Client: The target is a DUF6129 family protein from Aliagarivorans.

Target sequence: MSMRNTPIESQLLEKLVLEISAKPEEAAIQQLRQHYPGLPMIVCSEDDMFEREPFQTHEGFDLHLMARSMGCARLTHQLESAAGVIIALHEEE

Starting binder sequence: HLSPEELKKEIKRLIKELLEVTKDNKNENFYYKIKYLFSLQNAKSPKDYQDIYKSFKEFLEKYQN

Consultant: Every structure and binding outcome here comes from computation rather than experiment.

Client: The first step puts serine in place of the binder's Asn29, which grazes the target's Phe50 from helix 2. Would that variant be predicted to beat the starting design?

Consultant: Probably not; they'd be even. Ser29 makes no lasting contact, so the brush with Phe50 seems dispensable. The starting design remains our template, the best so far.

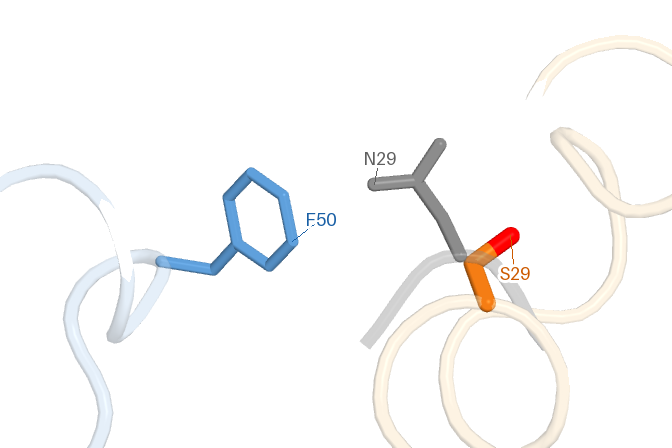
Serine in place of Asn29 near the target's Phe50, with the old side chain gray, the new one orange and the target's residues blue. The close-ups each come from a single predicted structure, whose polar contacts are dashed; the text goes by what most predictions agree on, which may be fewer bonds.

Client: Does histidine in place of Lys26, a helix 2 residue just reaching the target's Arg52, damage predicted binding?

Consultant: It doesn't; binding is stable in the model. Histidine makes the same slight contact, probably too marginal to matter. Lys26 stays.

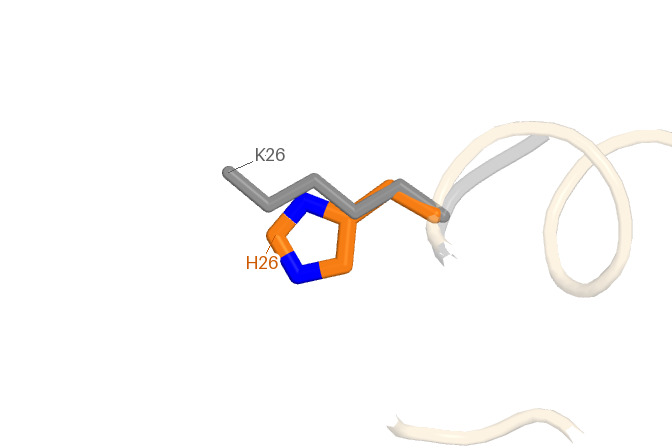
Histidine in place of Lys26, with no target residue near enough to draw.

Client: Suppose someone put methionine in place of Phe30, which rests against the target's Met49, Arg52 and Leu75 from helix 2. Would that be an upgrade?

Consultant: No, a predicted downgrade. The variant has no reliable modelled pose, so its contacts are unknown. Perhaps a flexible chain gives up the ring's packing without offering anything in return. We keep Phe30.

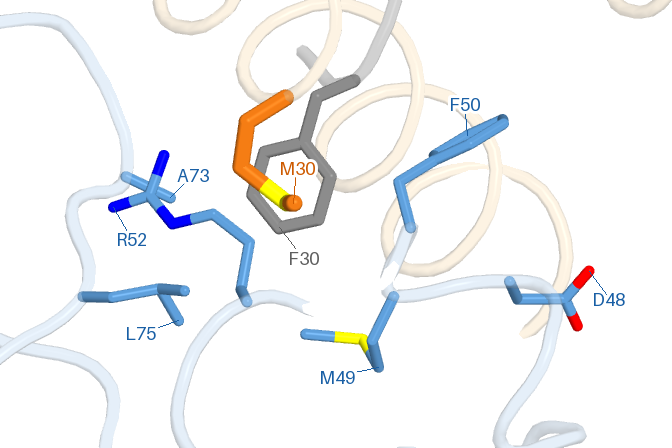
Methionine in place of Phe30, among the target's Met49, Arg52 and Leu75.

Client: Lys33, on helix 2, lies against the target's Phe50 and forms a salt bridge with its Asp48. Does leucine in its place tighten or loosen the modelled complex?

Consultant: It tightens the modelled complex, and this becomes the template. Leu33 packs against Phe50 and Arg52, and the binder shifts. On helix 1, Lys12 now pairs with Asp48 and joins Ile15 against Phe50, while Phe30 and Tyr31 lose some contacts. Leucine likely suits the aromatic ring better, with Lys12 making up for the lost salt bridge.

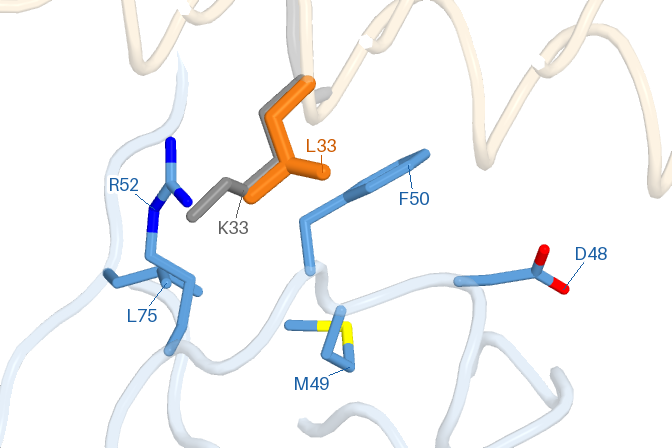
Leucine in place of Lys33 near the target's Asp48, Phe50 and Arg52, with the old binder laid onto the new pose.

Client: How does predicted affinity change with arginine in place of Lys16, which leans on the target's Phe50 from helix 1?

Consultant: Predicted affinity holds steady. Arginine covers Phe50 too, and either long side chain can presumably do the job. The template keeps lysine.

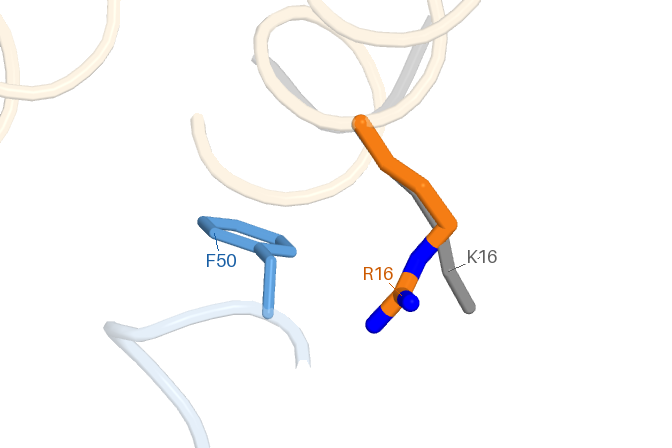
Arginine in place of Lys16, beside the target's Phe50.

Client: Leu19, also on helix 1, touches the same ring. Would glutamine in its place be expected to outdo the template?

Consultant: Probably not; they'd be level. Gln19 still meets Phe50, but the pose moves. The binder's Lys12, Ile15 and Lys16 leave that ring, while its Phe30 gains the target's Arg52, Ala73 and Ile86. The gains may offset the losses. Leu19 stays.

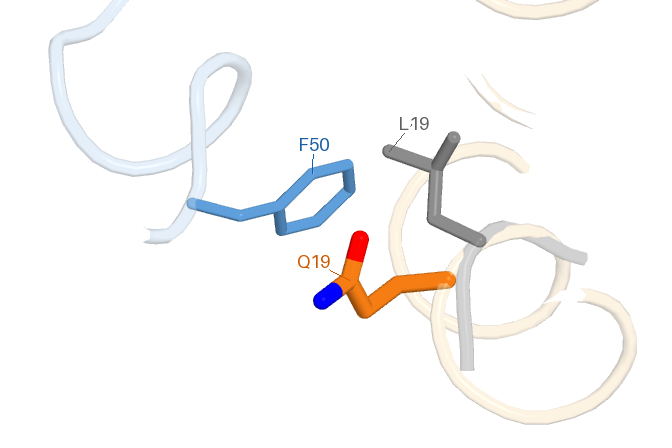
Glutamine in place of Leu19 by the target's Phe50, with the old binder overlaid on the new pose.

Client: Phe38, on helix 2, now packs against the target's Met1. Does glutamine in its place harm predicted binding?

Consultant: It doesn't; predicted binding improves, and the swap enters the template. Gln38 only skims the target's Ile42, so contacts don't explain the gain. Possibly a polar residue suits the edge of the interface better than a large oily ring.

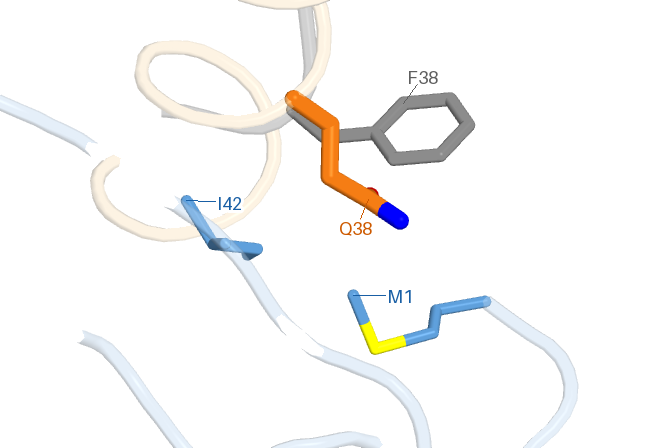
Glutamine in place of Phe38, near the target's Met1 and Ile42.

Client: Suppose we put aspartate in place of Phe30, which now sits against the target's Arg74 and Leu75. Is that an upgrade?

Consultant: Yes, a large predicted upgrade, and the new template. Asp30 keeps both contacts, forms a salt bridge with the target's Arg52 and hydrogen bonds to the Leu75 backbone. The binder's Lys26 also bonds to that backbone, the Asn29 backbone bonds to Arg52, and Ile34 reaches Arg74, though Lys12 leaves the target's Asp47. Between two arginines, a short acid probably supplies pairing that neither phenylalanine nor methionine can.

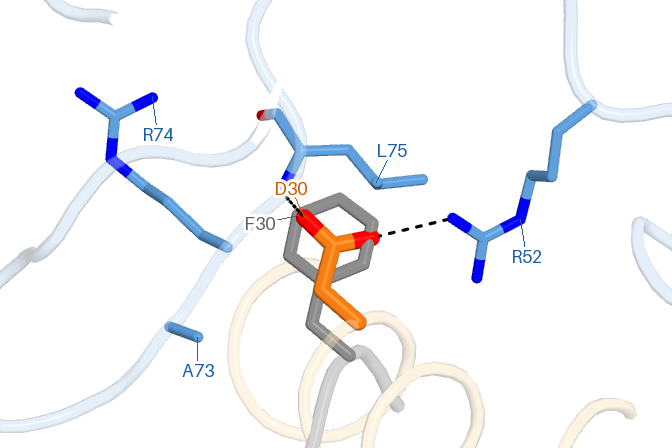
Aspartate in place of Phe30, among the target's Arg52, Arg74 and Leu75.

Client: Asn27, on helix 2, has no consistent target contact in this template. Does aspartate in its place tighten or loosen things?

Consultant: Neither; the modelled complex is about as tight. Asp27 merely brushes the target's Arg74, apparently too lightly for the charge to help. Asn27 stays.

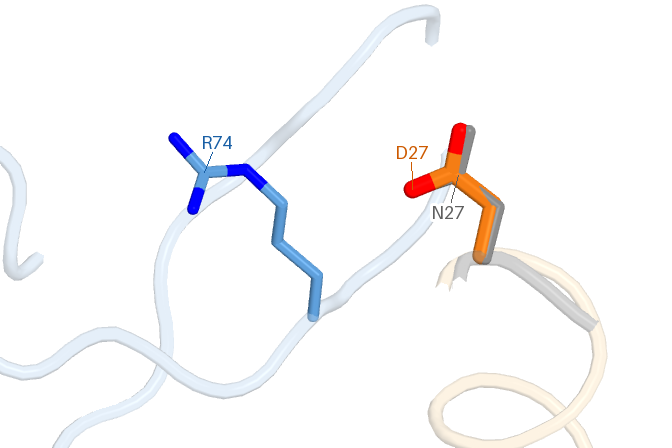
Aspartate in place of Asn27, near the target's Arg74.

Client: This step has four swaps: serine in place of His1, methionine in place of Tyr31, serine in place of Lys57 and glutamate in place of Tyr63. Tyr31, on helix 2, grazes the target's Ala73. The others, at the chain's start and on helix 3, make no steady contact. What happens to predicted affinity?

Consultant: Predicted affinity rises, and all four join the template. Met31 packs against the target's Cys72, the other three stay clear, and the binder's Asn29 loses its backbone bond to Arg52. The new packing may help, but no single swap can be credited.

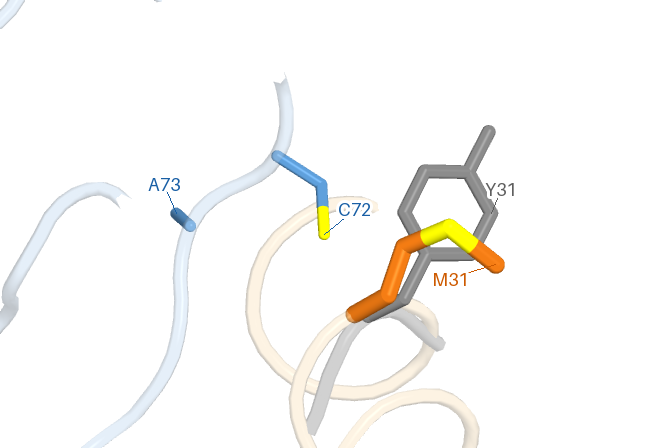
Methionine in place of Tyr31, beside the target's Cys72 and Ala73.

Client: With aspartate in place of Gln38, which only skims the target's Ile42, would the binder be predicted to beat the template?

Consultant: Probably not; they'd be even. Asp38 touches the target's Met1 instead and forms no salt bridge, so its charge seems to add little. Gln38 stays.

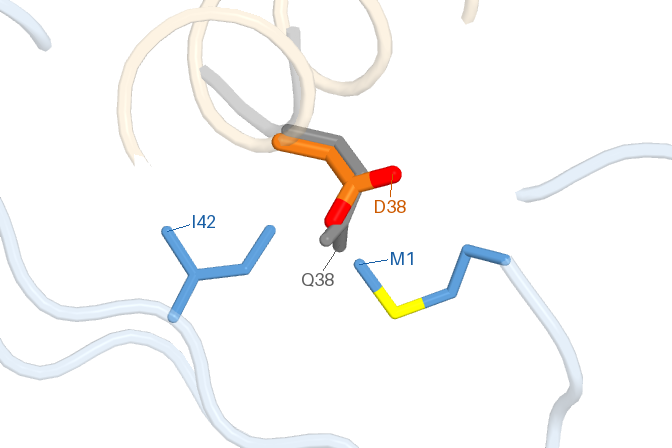
Aspartate in place of Gln38, near the target's Met1 and Ile42.

Client: And does lysine in place of that same Gln38, by the target's Ile42, hurt predicted binding?

Consultant: It doesn't; modelled binding is stable. Lys38 lies against Ile42. Neutral, acidic and basic residues fare alike here, which suggests the earlier gain came from removing phenylalanine. We keep glutamine.

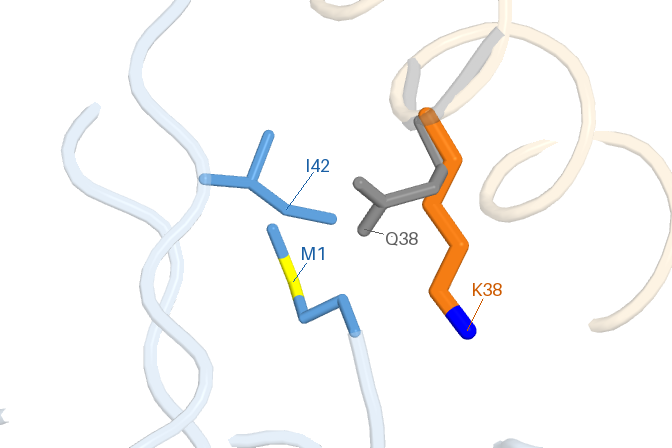
Lysine in place of Gln38, near the target's Met1 and Ile42.

Client: Gln41, on helix 2, hydrogen bonds to the backbone of the target's Met41 and Val43 and touches its Ile42. Would methionine in its place be an upgrade?

Consultant: No, more of a wash in the predictions. The methionine packs against the target's Arg33, Ile42 and Val43, perhaps making up for the lost hydrogen bonds. Gln41 stays.

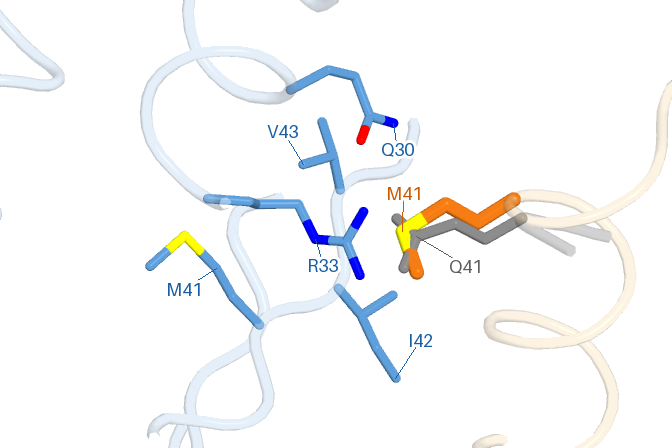
Methionine in place of Gln41, by the target's Arg33, Ile42 and Val43.

Client: Leu37, on helix 2, nestles among the target's Ile42, Cys44, Asp48, Met49 and Ile86. Does tyrosine in its place tighten or loosen the modelled complex?

Consultant: It loosens the modelled complex greatly. Tyr37 hydrogen bonds to Asp48 and keeps Ile42 and Cys44, but misses Met49 and Ile86. Although the binder's Leu33 gains Met49, its Lys12 leaves Phe50, and its Lys26 and Tyr36 lose their bonds to Leu75 and Asp48. The ring is probably too bulky and polar for this largely hydrophobic pocket. Leu37 stays.

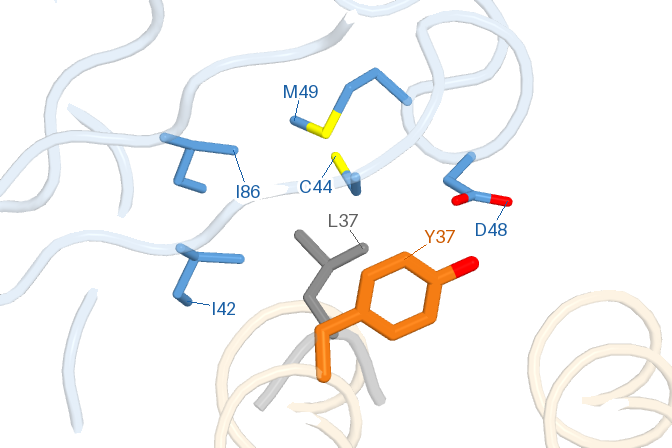
Tyrosine in place of Leu37, among the target's Ile42, Cys44, Asp48, Met49 and Ile86.

Client: What does aspartate in place of Gln41, which bonds to the target's strand on either side of Ile42, do to predicted affinity?

Consultant: Predicted affinity holds steady. Asp41 forms a salt bridge with the target's Arg33, packs against Ile42 and Val43, and keeps only the Val43 backbone bond. This spot seems to accept several kinds of contact equally. The template is unchanged.

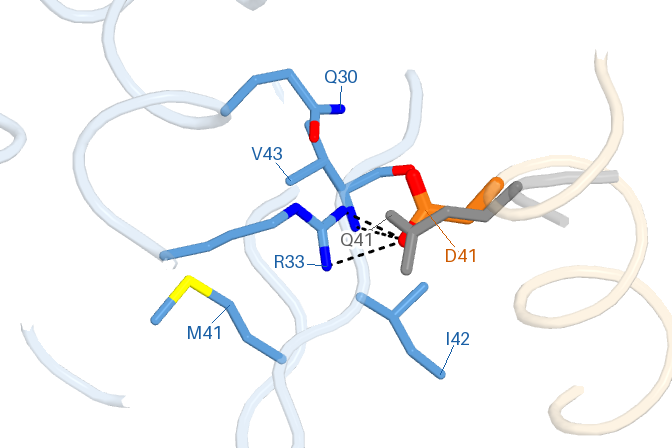
Aspartate in place of Gln41, by the target's Arg33, Ile42 and Val43.

Client: Would lysine in place of Leu33, which lies against the target's Phe50 and Arg52, be expected to beat the template?

Consultant: Probably not; it would fall short. Lys33 touches the target's Met49 and brings its positive charge close to Arg52. The binder's Lys26 and Asn29 lose hydrogen bonds to Leu75 and Arg52. Repulsion and lost packing are the likely causes, consistent with leucine's earlier advantage. Leu33 stays.

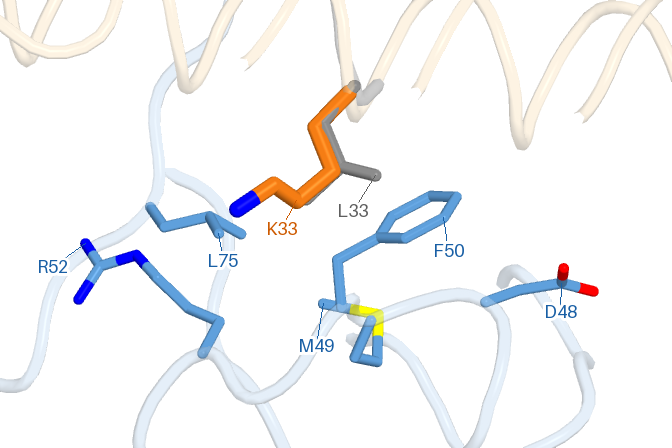
Lysine in place of Leu33, near the target's Met49, Phe50 and Arg52.

Client: Ile34, on helix 2, contacts the target's Met66, Ala73, Arg74 and Leu75. Does glutamine in its place damage predicted binding?

Consultant: It does; predicted binding suffers badly. Gln34 retains only Met66 and Ala73. A polar amide likely fits this mostly nonpolar surface less well than branched isoleucine. We keep Ile34.

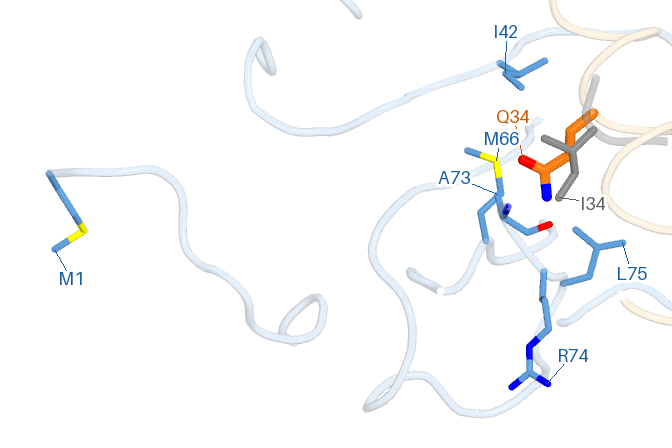
Glutamine in place of Ile34, among the target's Met66, Ala73, Arg74 and Leu75.

Client: Which design is best overall?

Consultant: The current template, carrying Ser1, Asp30, Met31, Leu33, Gln38, Ser57 and Glu63. It is predicted to bind far better than the start, with a confidently modelled interface.

Its sequence: SLSPEELKKEIKRLIKELLEVTKDNKNENDMYLIKYLQSLQNAKSPKDYQDIYKSFSEFLEKEQN

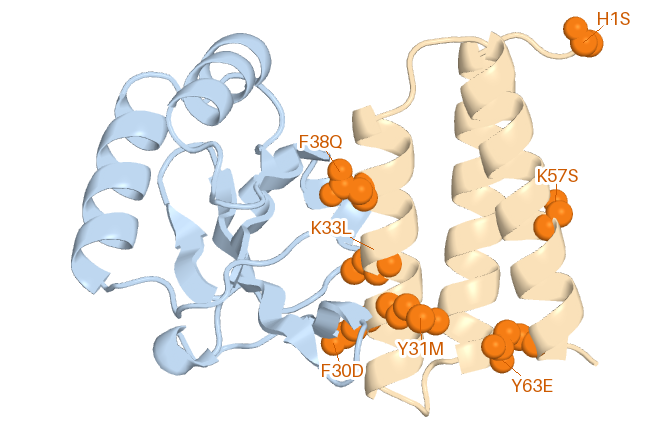
The final complex, with the target pale blue, the binder pale orange and the side chains that differ from the start as orange spheres.

Client: So what does this target want from a binder?

Consultant: The predictions favor a nonpolar core on helix 2, with an acid beside it. Leu37 fills the pocket around the target's Ile42, Met49 and Ile86, Ile34 covers its Met66 and Leu75, and Leu33 lies against its Phe50 and Arg52. Asp30, the largest single gain, pairs with Arg52 and bonds to the Leu75 backbone.

Around these, helix 1 covers Phe50, and the binder's Lys12 and Tyr36 engage the target's Asp48, though neither residue is varied. Binder positions 16, 19, 26, 27, 29 and 41 tolerate the swaps tried, and 38 favors a polar residue of any charge. The predictions argue against methionine or phenylalanine at 30, lysine at 33, glutamine at 34, tyrosine at 37 and phenylalanine at 38.